# Sequence changes in a minibinder against UPF0102 protein A2927_01470

The target is UPF0102 protein A2927_01470, from the Patescibacteria group.

Target sequence: MSYKQEIGNLGEKLAQKFLISKGYRVLETNFKIRGGEVDLVCRKGKLLVFAEVKTRTNQNFGYPEESFDFKKRQRFQKAVLRYLLRSRYQSPWQVDLISIEIDKIAKKAKLRHYQAVEL

Starting binder sequence: DDDEPYLRILNLDGRPRILVRAGDRARLFEADSEDEFAAKLSDAEAYARDLVDRDRGFRLEIDLDLSGVDPDDDDDIDRLFRRVFRARRDARRR

The predicted pose of the binder on its target:
Amino acid sequence: MSYKQEIGNLGEKLAQKFLISKGYRVLETNFKIRGGEVDLVCRKGKLLVFAEVKTRTNQNFGYPEESFDFKKRQRFQKAVLRYLLRSRYQSPWQVDLISIEIDKIAKKAKLRHYQAVEL
Amino acid sequence: DDDEPYLRILNLDGRPRILVRAGDRARLFEADSEDEFAAKLSDAEAYARDLVDRDRGFRLEIDLDLSGVDPDDDDDIDRLFRRVFRARRDARRR
């Protein structure tokens, strides 16, 4: 497993446990279809939440791809649409972003949860 | 960036505090115990919601100490958040 994969896996675990601790119910992790993916699908009451998890380290400062998730936006939107059609969900839903900055040397992380973001 | 409303959980001197900031407004919520912290967090979230539009996104920020945490041990990771949100889980059992 690569260093980048290890950091991404930790970030996704932190995001999942964070959401659970806030009272969300995680319905799916790593929901994938052809051409799309969503990191977390969860629910809080009747609200369906699609969360993207963005994980970075200090070594990844300034990389444009990590500062801009444009390439992943279309894939995320496809997966959201497919999930909504599959479930025939008609209750409210929203998209959240969870940004996690990990400093492995200092053994610290900063988690930011942005609710109801627009894509 | 700094204009975006946020709620930040601070762990200063081992005493958790919650800062809510939106534009020129800022309010600090303090707790003397972990039980009081859950109530203060709920108050802070309500205050933050009143400061933004109904559809709003205020961001929540939390600093985590990963020392002694095994990333493959779910119990260790659960402990990171239990101290912040512990009363929520206890209230569910009561």

All structures and binding outcomes described here are computed predictions, not experimental measurements.

## 1. Positions 59, 61 and 63

Changing binder Arg59 to Phe, Glu61 to Pro and Asp63 to Tyr is predicted to be strongly deleterious. In the starting design, these strand 4 residues face the target: Arg59 lies against target Tyr114, while Glu61 and Asp63 form salt bridges with target Arg112 and Lys110, respectively. The mutant has no reliable bound pose. Proline may distort the strand, but its effect cannot be separated from those of the other changes.

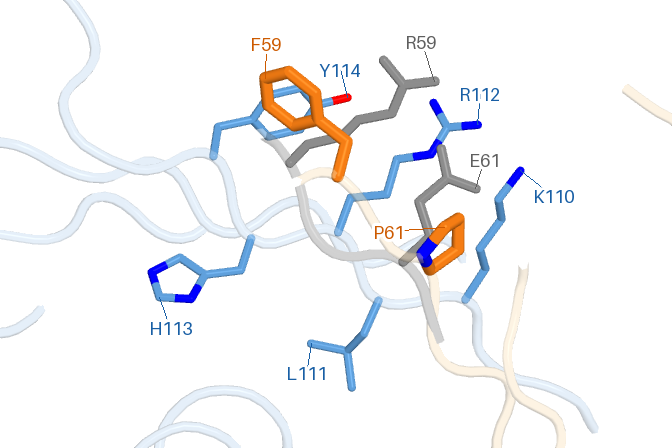
Arg59 to Phe and Glu61 to Pro beside target Lys110 through Tyr114, with old side chains gray, new ones orange and target residues blue. Dashes in these pictures mark polar contacts in a single prediction; the description keeps to bonds found in a majority of the models.

## 2. Positions 61, 62 and 81

This mutant changes Glu61 to Arg, Ile62 to Tyr and Phe81 to Gly, and is predicted to be very harmful. Binder Phe81, in helix 2, originally rests against target Leu14, Lys17, Phe18 and Leu111. Glycine removes that large hydrophobic side chain, and Arg61 would put a positive charge beside target Arg112. Either could explain why no dependable complex is modelled.

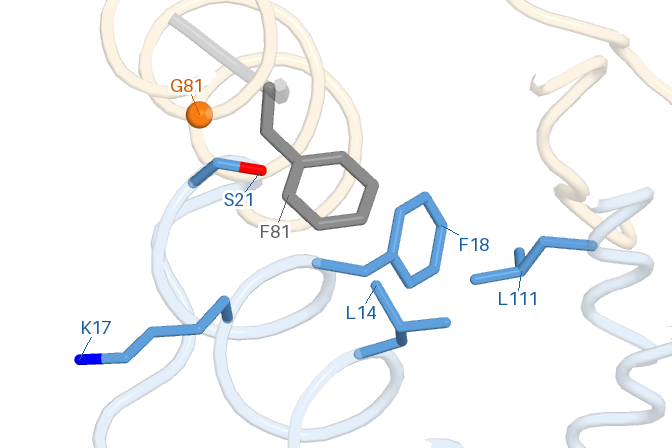
Phe81 to Gly, overlaid on the earlier pose, with target Leu14, Lys17, Phe18, Ser21 and Leu111.

## 3. Positions 62, 88 and 92

Together, Ile62 to Ser, Arg88 to Pro and Arg92 to Met are predicted to be highly deleterious. Binder Ile62 shares a backbone hydrogen bond with target Leu111, whereas the two loop arginines have little or no target contact. The mutant cannot be placed with confidence. Serine could make the same backbone bond, but may support the strand less well than a branched hydrophobic residue.

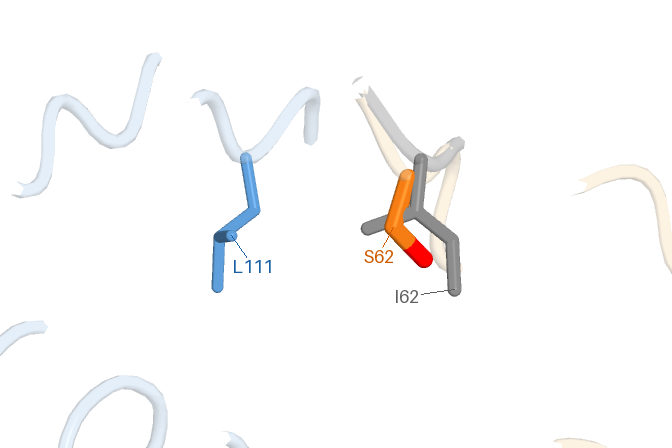
Ile62 to Ser beside target Leu111.

## 4. Positions 77, 81 and 92

The changes Ile77 to Asp, Phe81 to Met and Arg92 to Thr are predicted to do severe harm. Binder Ile77 lies against target Lys13 and Lys17, next to the patch covered by binder Phe81. No convincing pose remains. Although aspartate complements lysine in charge, this surface may need nonpolar packing against the long lysine side chains, along with a broad aromatic ring nearby.

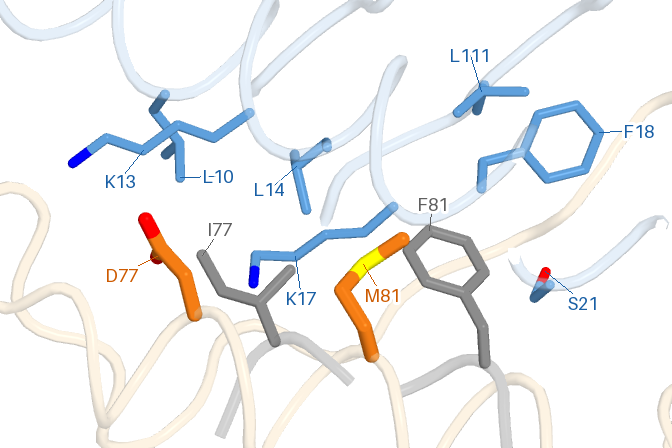
Phe81 to Met and Ile77 to Asp among target residues including Lys13, Leu14, Lys17 and Phe18.

## 5. Positions 4 and 71

Changing Glu4 to Ile and Pro71 to Glu is predicted to be neutral, so the starting sequence remains the working design. Both positions lie in binder loops. Ile4 packs against target Tyr114, which Glu4 only grazes. Glu71 preserves the contact with target Leu10 and the backbone hydrogen bond to target Lys13, and adds a salt bridge with target Lys104. Binder Phe58 also gains backbone pairing with target Gln115, yet these extra contacts bring no clear advantage.

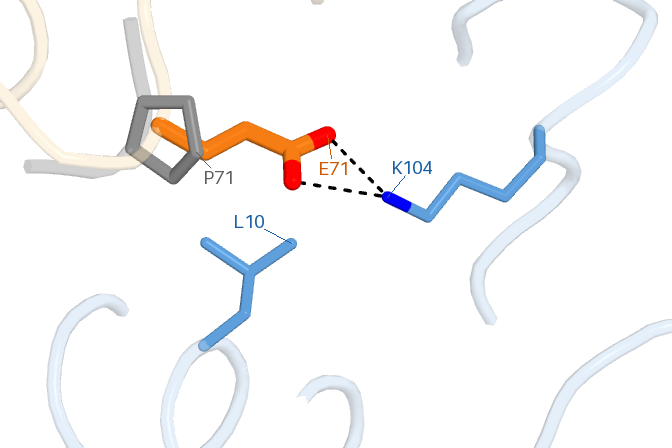
Pro71 to Glu with target Leu10 and Lys104.

## 6. Positions 4 and 66

The pairing of Glu4 to Arg with Leu66 to Ala is predicted to be strongly deleterious. Binder Leu66, in the loop after strand 4, packs against target Lys107, Lys108 and Ala109 and makes a backbone hydrogen bond with the first of these. The mutant's placement is uncertain, possibly because alanine is too small to secure this end of the strand.

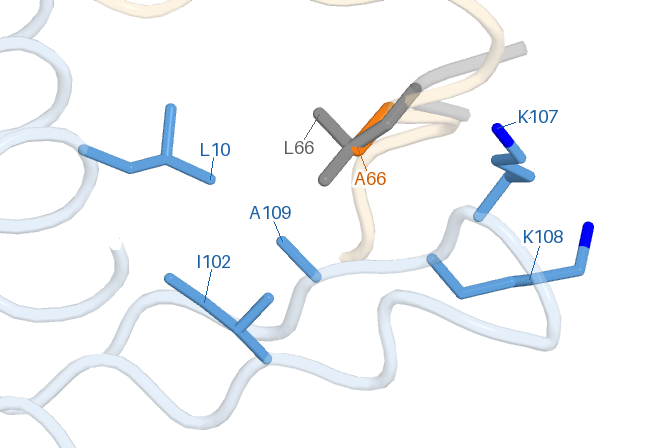
Leu66 to Ala with target Leu10, Ile102 and Lys107 through Ala109.

## 7. Positions 4, 55 and 85

A mutant carrying Glu4 to Lys, Asp55 to Leu and Phe85 to Leu is predicted to be very harmful. The first two binder positions only skim the target, but Phe85 in helix 2 covers target Phe18, Ser21 and Lys22. No trustworthy pose emerges. Leucine may cover this helical surface less fully, though the loop changes could also contribute.

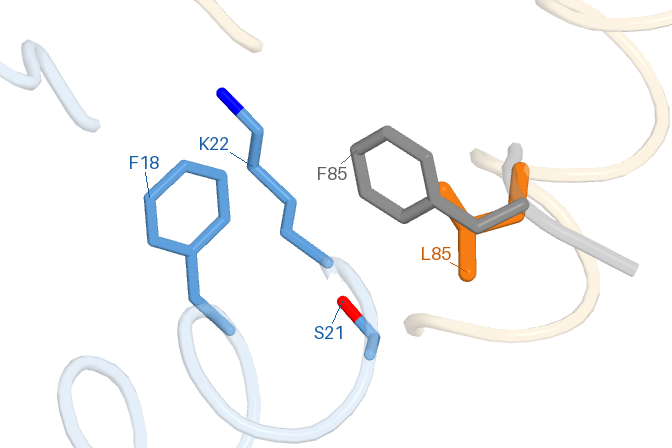
Phe85 to Leu with target Phe18, Ser21 and Lys22.

## 8. Positions 4, 66 and 92

Changing Glu4 to Ile, Leu66 to Val and Arg92 to Ser is predicted to be deleterious. The bound arrangement is again unresolved. Binder Ile4 also occurs in neutral mutant 5, and Arg92 has no lasting target contact, which suggests that valine may reach target Lys107 through Ala109 less well than leucine.

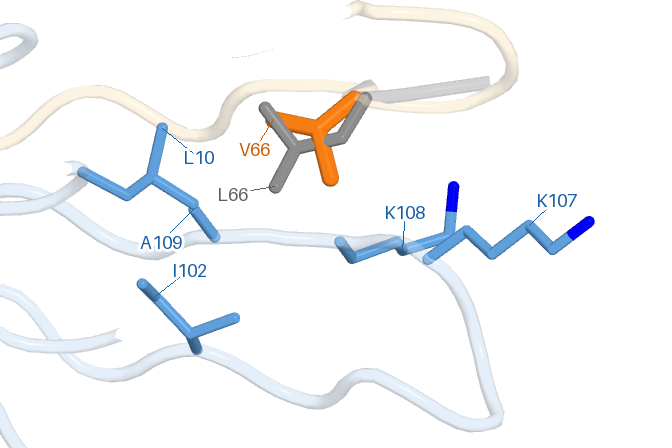
Leu66 to Val with target Leu10, Ile102 and Lys107 through Ala109.

## 9. Positions 66, 74 and 78

The combination of Leu66 to Met, Asp74 to Asn and Asp78 to Pro is predicted to be harmful. Both binder aspartates originally touch target Lys17 from helix 2, with Asp78 forming a salt bridge. Proline removes that charge and tends to disrupt helices, one possible reason that the mutant lacks a well-defined pose.

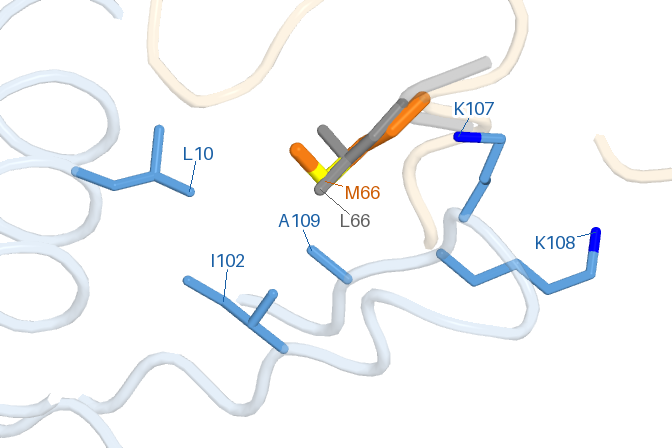
Leu66 to Met with target Leu10, Ile102 and Lys107 through Ala109.

## 10. Positions 55 and 60

Changing Asp55 to Gly and Leu60 to Val is predicted to be beneficial, and this mutant becomes the working design. Binder loop position 55 still only brushes target Ala116. Val60 keeps the backbone hydrogen bond with target His113 but, in this model, loses leucine's packing against target Phe18. The contacts do not explain the gain; valine's preference for strands or glycine's freedom in a loop might.

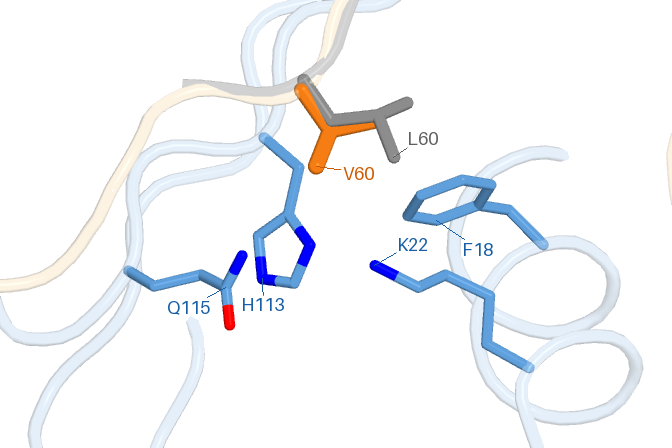
Leu60 to Val with target Phe18, Lys22, His113 and Gln115.

## 11. Positions 59, 61 and 74

Together, Arg59 to His, Glu61 to Asp and Asp74 to Arg are predicted to be deleterious. Binder His59 retains packing with target Tyr114 but not target Arg112, to which Asp61 still forms a salt bridge. Position 74 loses the salt bridge it makes with target Lys13 in the working design, although binder Asp72 takes over that partner. Binder Leu64 also loses packing with target Ala109. Reduced packing and added positive charge near target lysines may both count against the mutant.

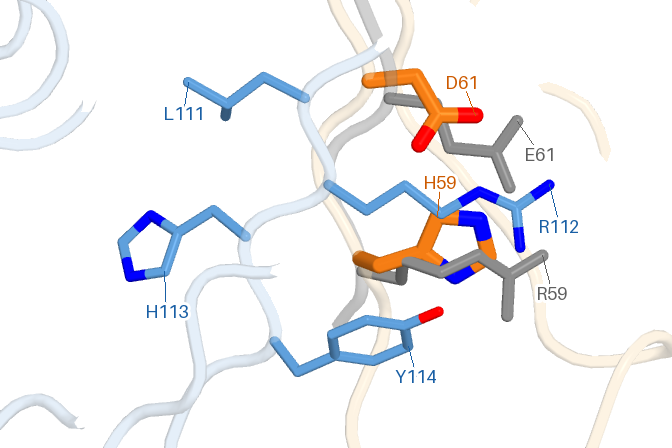
Arg59 to His and Glu61 to Asp beside target Leu111 through Tyr114.

## 12. Positions 59, 64 and 65

This mutant changes Arg59 to Lys, Leu64 to Lys and Asp65 to Pro, with a strongly harmful predicted effect. Binder Leu64 ordinarily meets target Ala109 through both packing and backbone pairing. A charge at this nonpolar site, followed by a strand-disrupting proline, could account for the absence of a reliable complex.

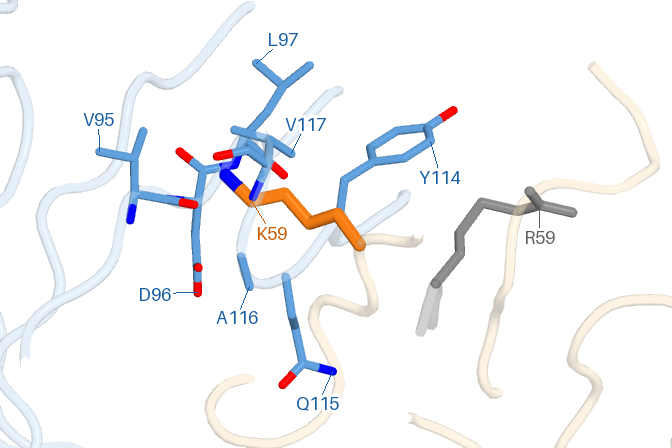
Arg59 to Lys, overlaid on the earlier pose, with target Val95 through Leu97 and Tyr114 through Val117.

## 13. Positions 66 and 74

Changing Leu66 to Glu and Asp74 to Trp is predicted to be highly deleterious. Binder Glu66 loses hold of target Lys107 through Ala109, while position 74 exchanges its salt bridge with target Lys13 for packing against target Tyr3, Leu10 and Thr57. The binder shifts, and its Val60 pairs with target Leu111 instead of His113. The strand thus slips out of register, perhaps through loss of the leucine anchor, the new tryptophan contacts, or both.

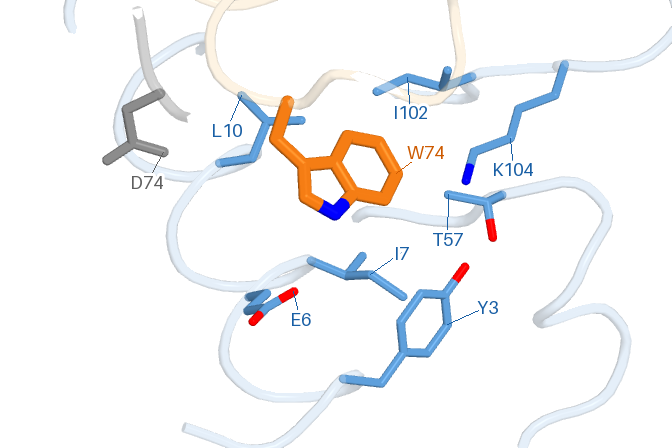
Asp74 to Trp, with the old binder overlaid on the new pose, near target residues including Tyr3, Leu10 and Thr57.

## 14. Positions 58, 63 and 67

The changes Phe58 to Tyr, Asp63 to Gln and Ser67 to Thr are predicted to be helpful, and all enter the working design. Binder positions 58 and 67 remain marginal contacts, and Gln63 gives up the salt bridge with target Lys110. Elsewhere, binder Arg88 gains a hydrogen bond to the backbone of target Ser21, and binder Arg8 no longer sits close to the like-charged target Lys110. Packing between binder Leu64 and target Ala109 is lost. These mixed shifts offer no clear explanation.

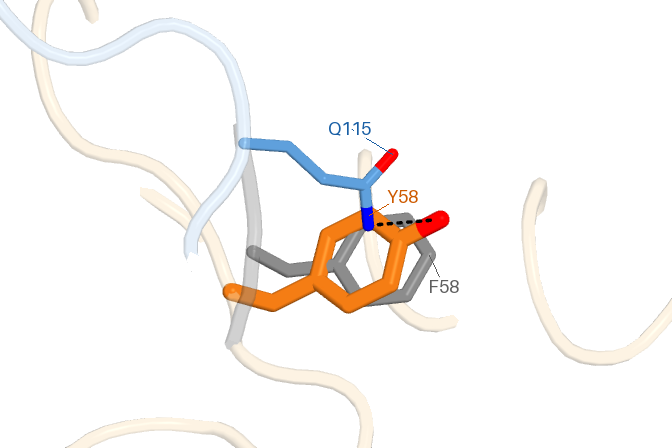
Phe58 to Tyr beside target Gln115.

## 15. Positions 61, 77 and 85

A mutant with Glu61 to Asp, Ile77 to Val and Phe85 to Tyr is predicted to be harmful. Binder Asp61 touches target Arg112 without the former salt bridge. Val77 keeps contact with target Lys17 but trades target Leu14 for Lys13, and Tyr85 meets target Ser21 as phenylalanine does. Binder Ile62 loses packing with target Leu111, while Leu64 regains it with target Ala109. Poorer hydrophobic coverage is a possible cause.

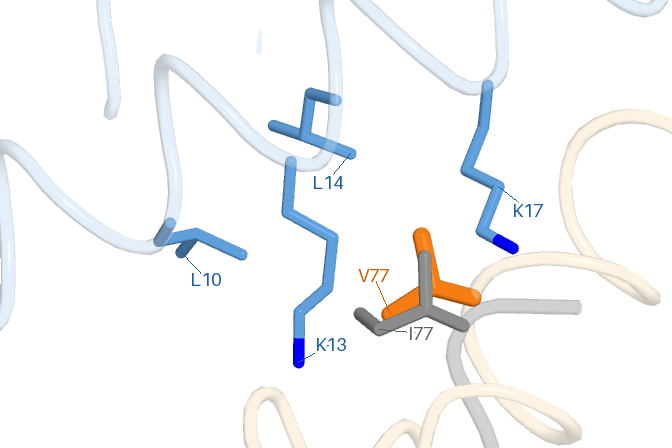
Ile77 to Val with target Leu10, Lys13, Leu14 and Lys17.

## 16. Positions 61, 62 and 63

Changing Glu61 to Asp, Ile62 to Val and Gln63 to Asp is predicted to be beneficial, and the working design takes on all three. Binder Val62 keeps its contact with target Phe18 and its backbone bond with target Leu111, though it no longer packs against the latter. Asp61 loses the salt bridge with target Arg112, and the restored Asp63 forms none. Binder Leu64 and Asp78 gain packing with target Ala109 and Lys17, respectively, while binder Arg88 loses its bond to target Ser21. A better overall fit may outweigh the lost polar contacts.

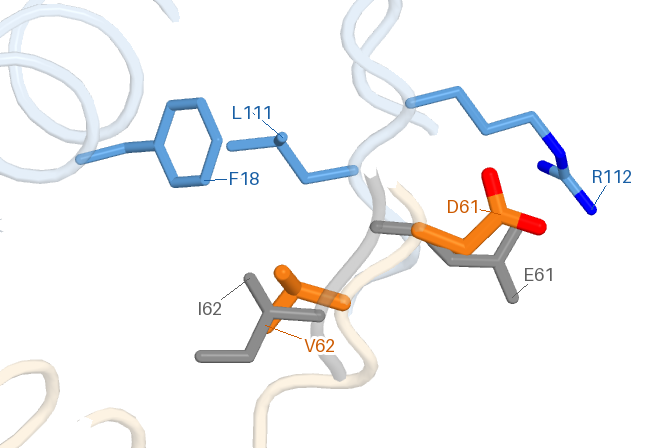
Ile62 to Val and Glu61 to Asp with target Phe18, Leu111 and Arg112.

## 17. Positions 42, 49 and 58

In combination, Ser42 to Ala, Arg49 to Asp and Tyr58 to Phe are predicted to be deleterious. Binder positions 42 and 49, in helix 1, have no persistent target contact before or after, and position 58 keeps its backbone hydrogen bond to target Gln115. The contacts leave this result unexplained, though an effect on the binder's own fold is possible.

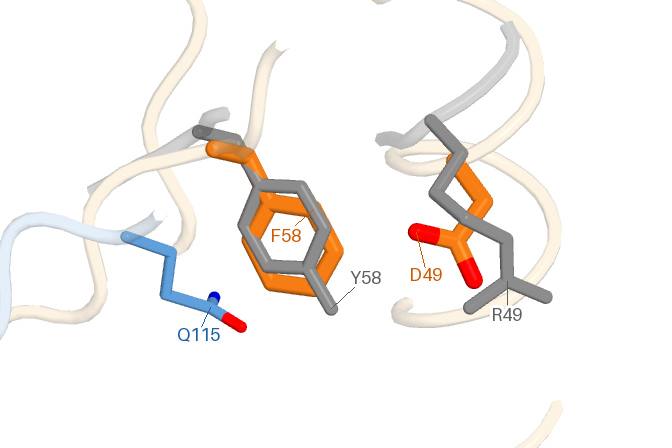
Tyr58 to Phe and Arg49 to Asp, shown with target Gln115.

## 18. Positions 63, 64 and 66

Changing Asp63 to Glu, Leu64 to Gly and Leu66 to Gln is predicted to be very harmful. In the working design, binder Leu64 lies against target Leu14 and Ala109, and Leu66 against target Lys107 through Ala109. The mutant has no credible pose, plausibly because both hydrophobic side chains are gone and glycine loosens the strand.

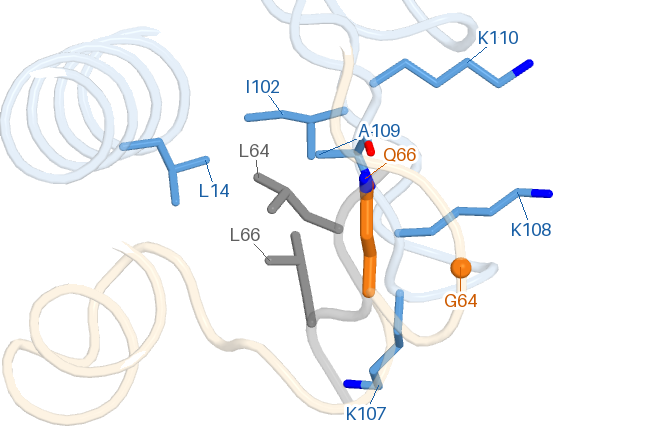
Leu66 to Gln and Leu64 to Gly, overlaid on the earlier pose, with target Leu14, Ile102 and Lys107 through Lys110.

## The final design and what the predictions favor

Mutant 16 is the best design overall, with a confidently modelled interface and a large predicted improvement over the start. It carries Asp55 to Gly, Phe58 to Tyr, Leu60 to Val, Glu61 to Asp, Ile62 to Val and Ser67 to Thr. No change is tested alone, so individual contributions remain inferences.

Final binder sequence: DDDEPYLRILNLDGRPRILVRAGDRARLFEADSEDEFAAKLSDAEAYARDLVDRGRGYRVDVDLDLTGVDPDDDDDIDRLFRRVFRARRDARRR

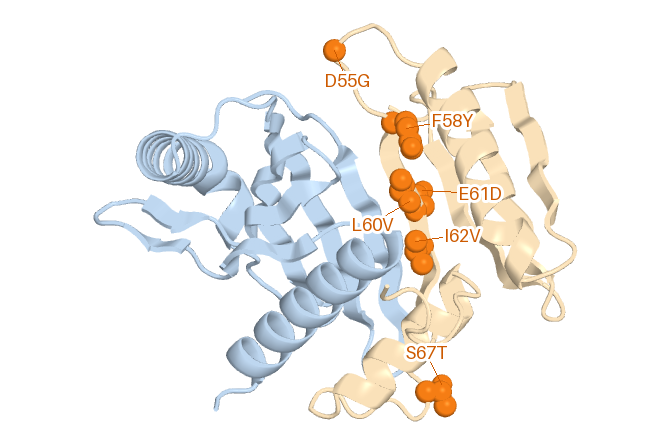
The whole final complex, with the target pale blue, the binder pale orange and side chains that differ from the start as orange spheres.

The predictions favor a binder that pairs with the target's exposed strand. Binder Val60, Val62, Leu64 and Leu66 make backbone hydrogen bonds with target His113, Leu111, Ala109 and Lys107, respectively, and binder Tyr58 continues the series to target Gln115. Compact, branched hydrophobic side chains appear to suit positions 60 and 62, both of which touch target Phe18 in the final model. Leucine is favored at 64 and 66, where every mutant with a replacement fares worse.

They also favor a helix against the target's helical face, with binder Ile77, Phe81 and Phe85 supplying bulky nonpolar surfaces around target Lys13, Leu14, Lys17, Phe18 and Lys22. Binder Glu45, Asp72 and Asp78 add salt bridges to target Lys22, Lys13 and Lys17, respectively. Salt bridges from binder positions 61 and 63 appear dispensable, and extra contacts alone do not ensure a predicted gain.

The predictions argue against proline within strand 4 or helix 2, smaller or polar replacements at binder positions 64, 66, 77, 81 and 85, and changes that pull the paired strand out of register.